Fitting a Minibinder to a Helix-Turn-Helix Protein

The starting design is an 86-residue minibinder that lays two helices against its target, a helix-turn-helix domain-containing protein from Xanthomonadaceae.

Target sequence: MENLTASEIIDRLGGTAEVARICQIKSPSVSEWRSKGIPPARRQFLELLKPEAFAAPPAAVVRTFSDKRLSKRALRAKLGLNNDAQLAKMLQLRVELVEAWAEEDQVPSIPQVLRLLGIEEPPPSWRP

Starting binder: SSDSERRLEQIEFQLKMNQNLLEWNEEMIEYVEERIRRRRERREDEEEEEEEEELEEELAELLEARRSLLNYRRSLMEQRDKVRNQ

Computed backbone of the complex, before any changes:
């Protein structure tokens, strides 16, 4: 229940003006997102660009996987994948981003990982 | 039997992951469709015209992703059947 709000994500990305520059749009549009939510296309773009801004805080991740962190090696093995390029394709991430994760470290709690694992649900309280 | 069991566990895990992505994708399709419908009903929101075009593009991408996920699910089910019939 304590999910990141659009306002928190925008702050993590560097604030309204910075997000406006990144998305090449006007600042008032980004300010509106703080209350209405980030539009899905813009959210997907920003998630791809800076996944860490969307990483769930440890206290907010209470699903089964919060106590037993899954390493990159273990995830590849469970998926039957041979390399990081195949993993990146499944996660819809750039290969170099996935290759940078240490083999035995837990996979980051970024949206692409959480969606794959069924931990992150789409926002149910959508915009009217 | 151990190899077959391991292979089936991998396939079942892949099917679960595929289902998770399908469910997320279907919720996003519903959201984008509702957003598009609301814009068409109001038409006075000049500040958001560029977002309208991007919403329509996103819907097309979401629908194509859905097709890919469904195709992959069918492929996984076929692989599962082959392992079961060994």
């Amino acid at each position: 229940m304590e999910n990141l709000t659009a306002s928190e994500i925008i702050d993590r990305l560097g604030g309204t003006a910075e997000v406006a520059r990144i998305c090449q749009i006007k600042s008032p549009s980004v300010s509106e997102w703080r209350s209405k939510g980030i539009p899905p296309a813009r959210r997907q773009f920003l998630e791809l660009l800076k996944p860490e801004a969307f990483a769930a805080p440890p206290a907010a991740v209470v699903r089964t996987f919060s106590d037993k962190r899954l390493s990159k090696r273990a995830l590849r093995a469970k998926l039957g994948l041979n390399n990081d390029a195949q993993l990146a394709k499944m996660l819809q991430l750039r290969v170099e981003l996935v290759e940078a994760w240490a083999e035995e470290d837990q996979v980051p709690s970024i949206p692409q990982v959480l969606r794959l694992l069924g931990i992150e649900e789409p926002p149910p309280s959508w915009r009217p | 039997s151990s190899d077959s069991e391991r292979r089936l566990e991998q396939i079942e895990f892949q099917l679960k992951m595929n289902q998770n992505l399908l469910e997320w994708n279907e919720e996003m399709i519903e959201y984008v469709e509702e957003r598009i419908r609301r814009r068409r009903e109001r038409r006075e929101d000049e500040e958001e015209e560029e977002e309208e075009e991007e919403l329509e593009e996103e819907l097309a991408e979401l629908l194509e992703a859905r097709r890919s996920l469904l195709n992959y699910r069918r492929s996984l089910m076929e692989q599962r059947d082959k392992v079961r019939n060994q």

The binder's first helix runs past target Leu79, Leu116 and Trp126, while its second touches target Ala41, Arg42 and Met90. Nobody has measured binding here, and every structure and outcome is a computed prediction.

What happens on changing binder tyrosine 31 to arginine? The tyrosine rests against target Pro40, Trp126 and Arg127.

Result: The variant ranks far lower and cannot be placed reliably on the target. A flexible, charged side chain probably replaces the ring's packing poorly. The start remains the working design.

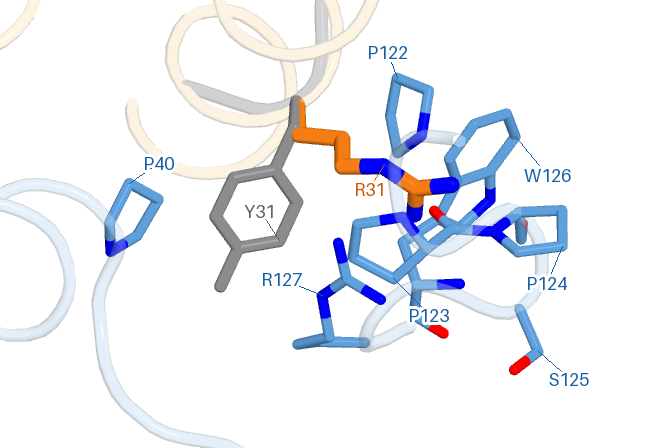
Tyrosine 31 to arginine, overlaid on the earlier pose near target Pro40 and Trp126, with the old side chain gray, the new orange and target residues blue. The close-ups each come from a single predicted structure, whose polar contacts are dashed; only those that persist from model to model count as bonds in the text.

How does the binder fare with glutamine 10 to lysine and leucine 55 to phenylalanine? Gln10 hydrogen-bonds to the backbone of target Ala77, while Leu55 has no lasting contact.

Result: The pair is predicted to be strongly deleterious and is dropped. With no dependable placement, there are no contacts to explain why.

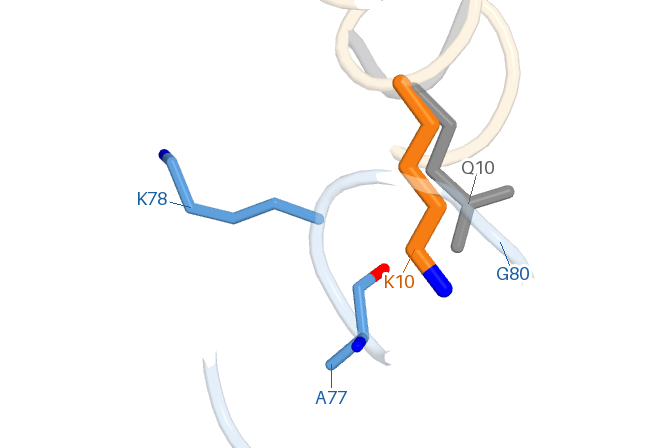
Glutamine 10 to lysine, overlaid on the earlier pose near target Ala77, Lys78 and Gly80.

What about tyrosine 31 to glutamate, aspartate 45 to glutamate and glutamate 58 to aspartate? Binder Tyr31 meets target Pro40, Trp126 and Arg127, binder Asp45 lies in a loop without a steady partner, and binder Glu58 hydrogen-bonds to the backbone of target Ala41.

Result: This step ranks far lower, and the binder's position becomes uncertain. Losing the ring is a plausible cause, though the other edits may contribute.

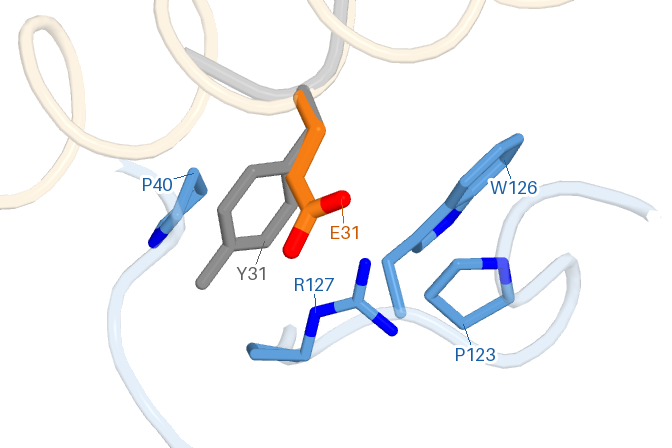
Tyrosine 31 to glutamate, overlaid on the earlier pose near target Pro40, Trp126 and Arg127.

What follows from tryptophan 24 to phenylalanine, methionine 28 to arginine and alanine 65 to tyrosine? The tryptophan touches target Arg115 and Pro122, the methionine touches target Pro40, and the alanine, on the second helix, has no regular partner.

Result: The trio ranks far higher and becomes the working design. The binder shifts, and its Phe24 adds contact with target Pro123 and Trp126. Binder Arg28 lies against target Trp126 and forms a salt bridge with target Asp11, though near the like charge of target Arg34. Binder Tyr65 hydrogen-bonds to the backbone of target Met90 and leans on target Gln92. Both helices may be better anchored, but no single edit can take the credit.

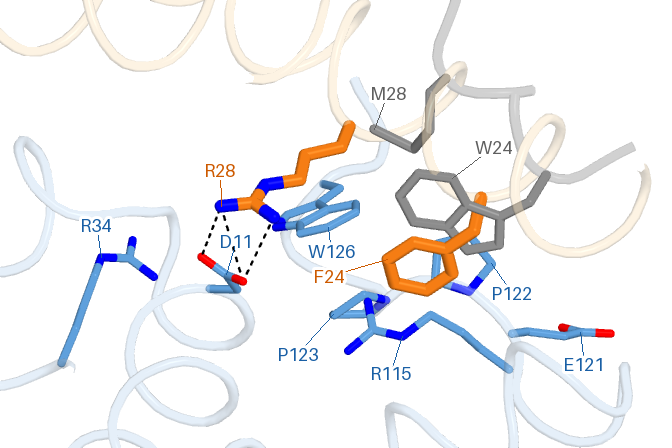
Tryptophan 24 to phenylalanine and methionine 28 to arginine, with target Asp11, Arg34, Arg115 and Trp126.

In this setting, what does tyrosine 31 to arginine do? The ring now touches only target Trp126.

Result: It ranks lower and is set aside. The binder moves, its Arg31 finds no stable partner, and its Phe24 and Arg28 leave target Trp126. The tyrosine seems to help hold this cluster together.

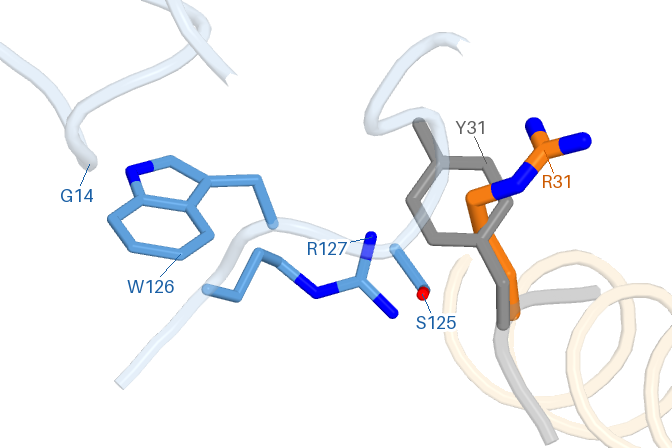
Tyrosine 31 to arginine, with target Ser125, Trp126 and Arg127.

How does the second helix take glutamate 54 to leucine and glutamate 58 to leucine? Binder Glu54 touches target Ser27, and binder Glu58 sits near target Asp11, another negative charge.

Result: The pair is predicted to be beneficial and is carried forward. The binder resettles with Leu54 against target Cys23, Gln24 and Phe45, and its Leu58 against target Phe45 and Leu48. Binder Arg28 gains a hydrogen bond to target Gln92. Covering a hydrophobic patch likely helps, as may relief of the charge repulsion.

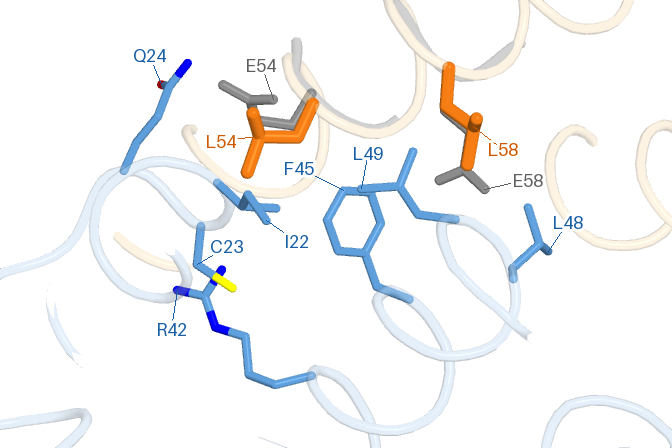
Glutamates 54 and 58 to leucine, with the old binder overlaid on the new pose near target Cys23, Phe45 and Leu48.

What comes of arginine 28 to lysine, leucine 54 to glutamate and leucine 58 to aspartate? The arginine contacts target Leu48, Gln92 and Trp126, and both leucines cover target Phe45.

Result: The variant ranks far lower. In a shifted pose, the lysine only grazes target Gln92, neither acid holds a contact, and binder Glu27 and Tyr31 lose target Trp126. Acids probably suit the hydrophobic patch poorly.

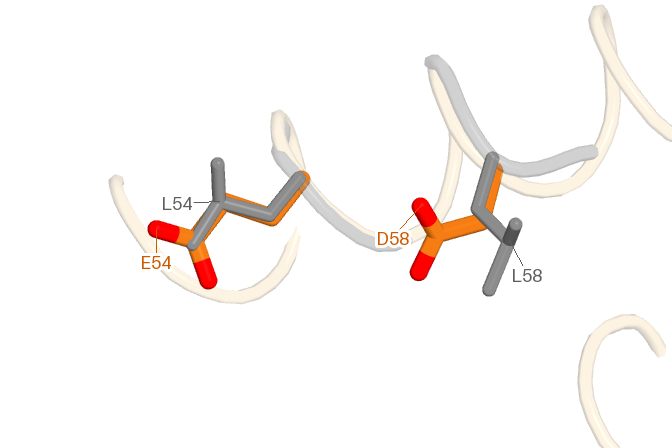
Leucine 54 to glutamate and leucine 58 to aspartate, with the old binder overlaid on the new pose.

What if the edits are asparagine 20 to glutamine, glutamate 27 to tyrosine and tyrosine 65 to tryptophan? The asparagine and the existing tyrosine hydrogen-bond to the target backbone at Leu116 and Met90, respectively. The glutamate touches target Trp126 and pairs with target Arg127.

Result: Together they are predicted to be strongly deleterious, leaving no trustworthy arrangement. Disrupted polar contacts could be responsible, but the edits cannot be separated.

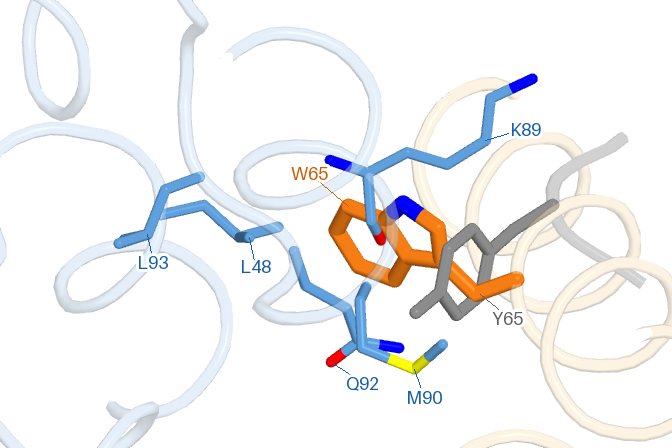
Tyrosine 65 to tryptophan, with target Lys89, Met90 and Gln92.

Where do leucine 21 to tyrosine, phenylalanine 24 to leucine and tyrosine 31 to lysine lead? Binder Leu21 touches target Leu116, and binder Phe24 touches target Arg115 and Trp126. Binder Tyr31 now hydrogen-bonds to target Gln44 and rests on target Leu48 and Trp126.

Result: The design ranks far lower, with no clear seat on the target. Removing rings near target Trp126 and adding bulk at binder position 21 may both cost it.

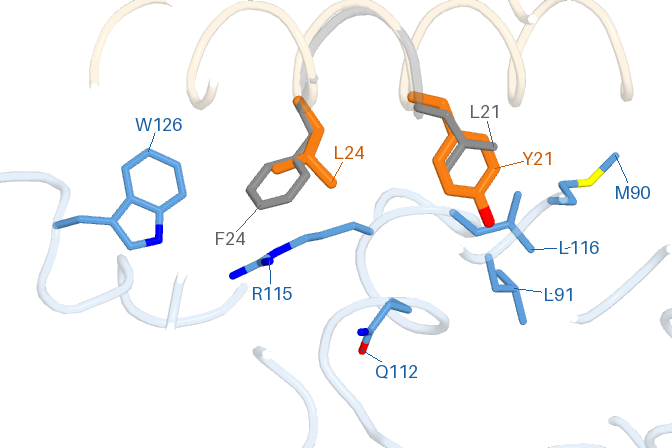
Leucine 21 to tyrosine and phenylalanine 24 to leucine, overlaid on the earlier pose near target Arg115, Leu116 and Trp126.

What is the effect of tyrosine 31 to arginine with leucine 54 to glutamate? The tyrosine contacts target Gln44, Leu48 and Trp126, and the leucine contacts target Cys23, Gln24 and Phe45.

Result: This pair ranks far lower. The arginine just brushes target Leu48, while the glutamate touches target Phe45 and forms a salt bridge with target Arg42. That bridge apparently cannot repay the lost packing.

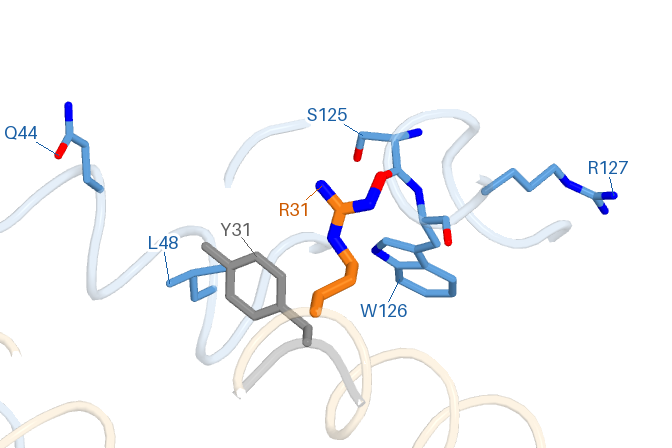
Tyrosine 31 to arginine, with target Gln44, Leu48 and Trp126.

How about arginine 28 to alanine with tyrosine 65 to glutamate? Both old residues contact target Gln92. The arginine also reaches target Leu48 and Trp126, and the tyrosine the backbone of target Met90.

Result: The step is predicted to be strongly deleterious, and no reliable complex emerges. Shorter side chains may be unable to span this part of the interface.

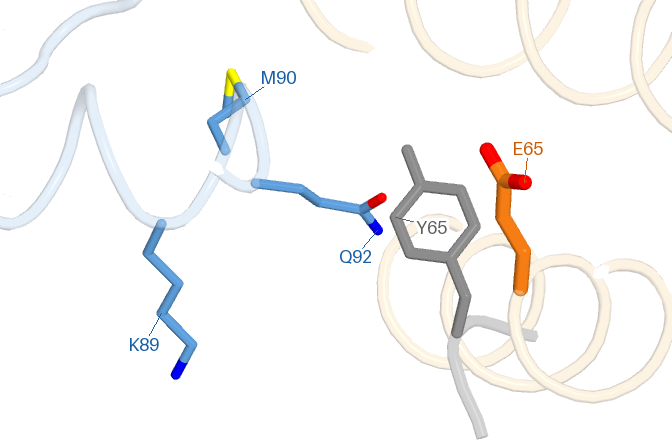
Tyrosine 65 to glutamate, with target Lys89, Met90 and Gln92.

What does leucine 55 to phenylalanine do alone? This second-helix leucine makes no consistent contact with the target.

Result: It ranks higher and joins the working design. The ring reaches target Phe45, plausibly extending the hydrophobic cover. Binder Phe24, Arg28 and Leu54 gain contacts with the target's Pro51, Leu48 backbone and Arg42, respectively, while binder Glu27 leaves target Trp126. The same edit was part of a deleterious pair in the starting design, so its value may depend on its surroundings.

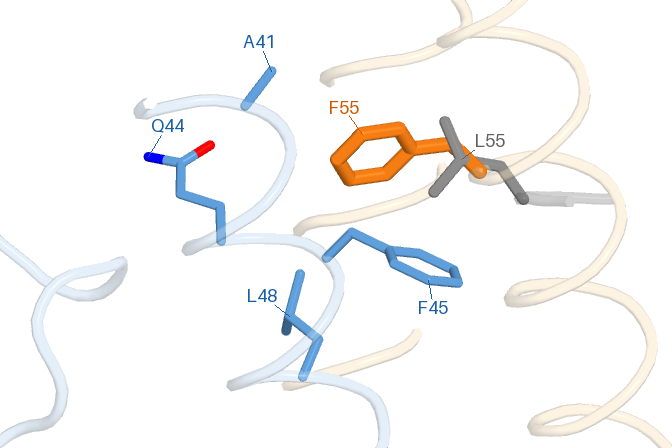
Leucine 55 to phenylalanine, with target Ala41, Gln44, Phe45 and Leu48.

What happens with leucine 21 to isoleucine, phenylalanine 55 to histidine and glutamate 57 to leucine? Binder Leu21 nestles among target Met90, Leu91 and Leu116, the phenylalanine meets target Phe45, and the glutamate hydrogen-bonds to target Gln24.

Result: The variant ranks far lower. The isoleucine keeps only target Leu116, the other new residues scarcely reach their partners, and binder Val32 loses target Leu48. Side-chain shape seems to matter along with polarity.

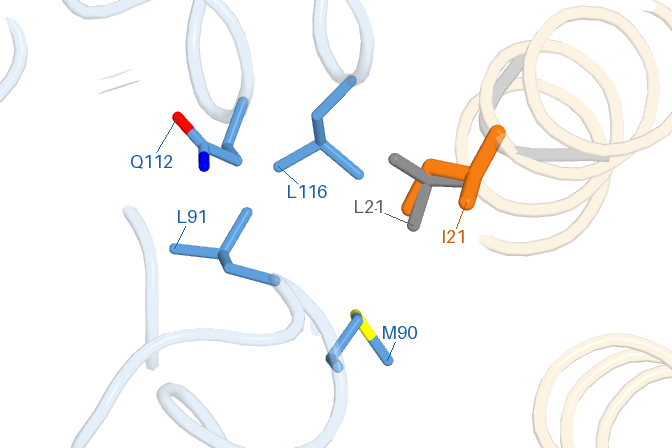
Leucine 21 to isoleucine, with target Met90, Leu91 and Leu116.

How does the first helix respond to methionine 17 to alanine and glutamate 41 to arginine? The methionine lies among target Leu79, Leu116 and Leu117, while the glutamate has no steady target partner.

Result: The pair is predicted to be neutral and is not adopted. The alanine retains only target Leu116, but binder Asn20 gains a hydrogen bond to the backbone of target Arg115, perhaps compensating.

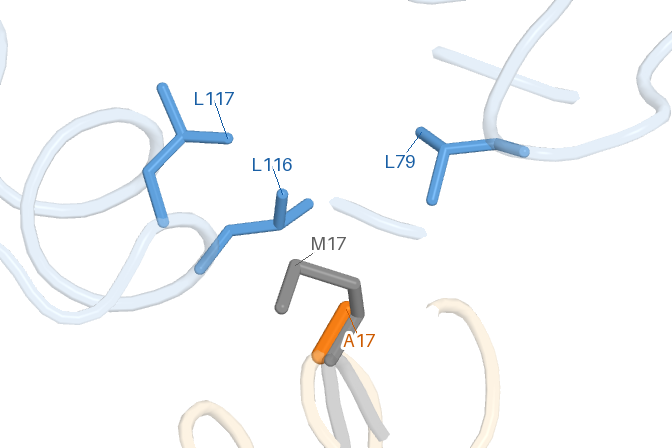
Methionine 17 to alanine, with target Leu79, Leu116 and Leu117.

And if methionine 17 to alanine comes with glutamine 10 to lysine? The methionine touches those same target leucines, and the glutamine bonds to the backbone of target Ala77.

Result: The variant ranks about level, so the working design stands. The alanine behaves as before, and the lysine preserves the backbone bond, probably because it too can donate a hydrogen bond.

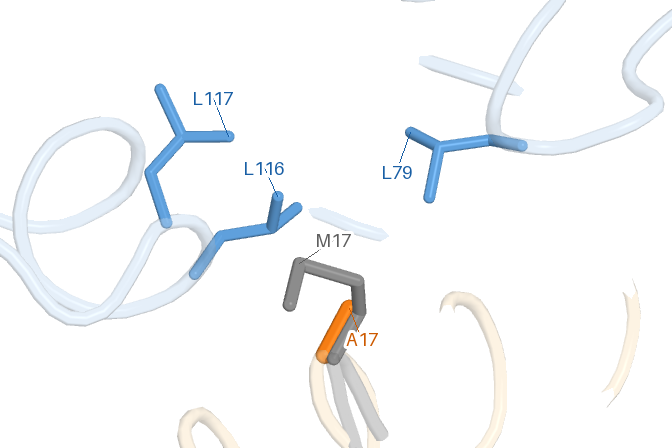
Methionine 17 to alanine, beside target Leu79, Leu116 and Leu117.

What do tyrosine 31 to arginine and valine 32 to alanine do together? Both old residues rest on target Leu48, and the tyrosine also contacts target Gln44 and Trp126.

Result: They rank lower. The arginine keeps only target Leu48, which the alanine hardly reaches. Binder Glu27 loses its salt bridge to target Arg127, and binder Arg28 leaves target Trp126, again suggesting that the ring supports its neighbours.

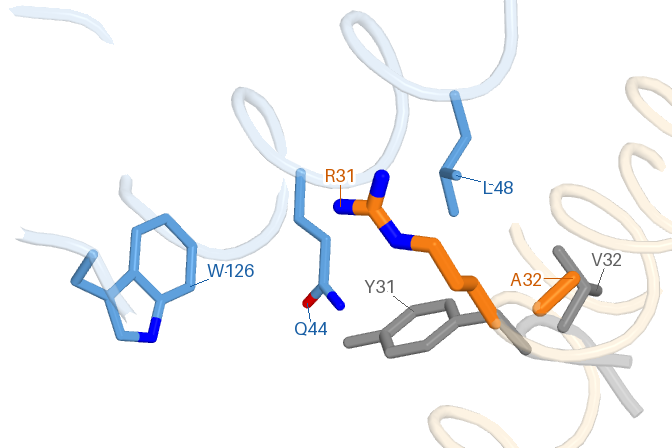
Tyrosine 31 to arginine and valine 32 to alanine, with target Gln44, Leu48 and Trp126.

What of methionine 17 to alanine, tyrosine 65 to histidine and glutamine 79 to lysine? The methionine touches target Leu79, Leu116 and Leu117, the tyrosine contacts target Met90 and Gln92, and the glutamine has no regular partner.

Result: The combination is predicted to be neutral and is not kept. The alanine again holds only target Leu116, and the lysine stays unengaged. The histidine preserves the tyrosine's contacts and adds a hydrogen bond to the backbone of target Lys89, so a smaller polar ring appears adequate.

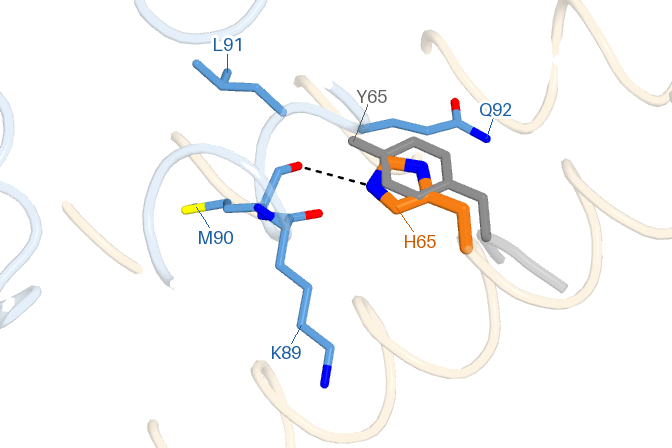
Tyrosine 65 to histidine, with target Lys89, Met90 and Gln92.

The best design overall ranks far higher than the start and carries the new binder residues Phe24, Arg28, Leu54, Phe55, Leu58 and Tyr65.

Final binder: SSDSERRLEQIEFQLKMNQNLLEFNEERIEYVEERIRRRRERREDEEEEEEEELFEELLAELLEYRRSLLNYRRSLMEQRDKVRNQ

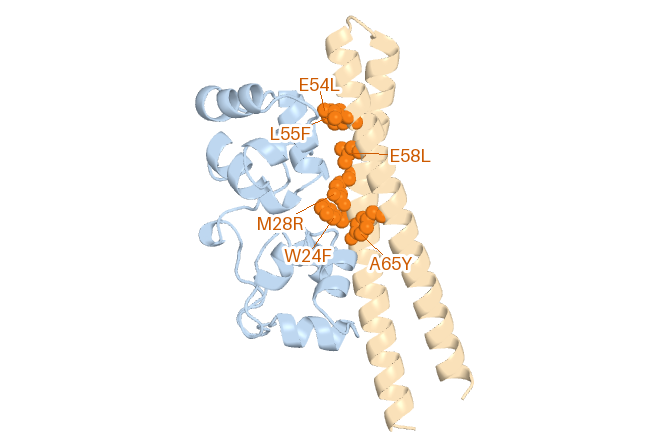
The final complex, with the target pale blue, the binder pale orange and side chains that differ from the start as orange spheres.

The predictions favor hydrophobic cover over target Phe45 and Leu48, supplied by binder Leu54, Phe55 and Leu58. They also favor tyrosine at binder position 31, beside target Gln44, Leu48 and Trp126. Binder Phe24, Arg28 and Tyr65 are supported as a group: a ring against target Arg115, a long side chain linking target Leu48, Gln92 and Trp126, and a hydrogen-bonding ring at the backbone of target Met90, where histidine also seems to serve.

In the final setting, the predictions tolerate lysine at binder position 10 and alanine at 17. Binder Asn20, Leu21, Glu27, Val32 and Glu57 are prudent to keep, though the evidence comes only from combined edits. The changes to avoid, on these predictions, are charged residues at binder position 31, acids at 54 and 58, and trading broad packing for a salt bridge.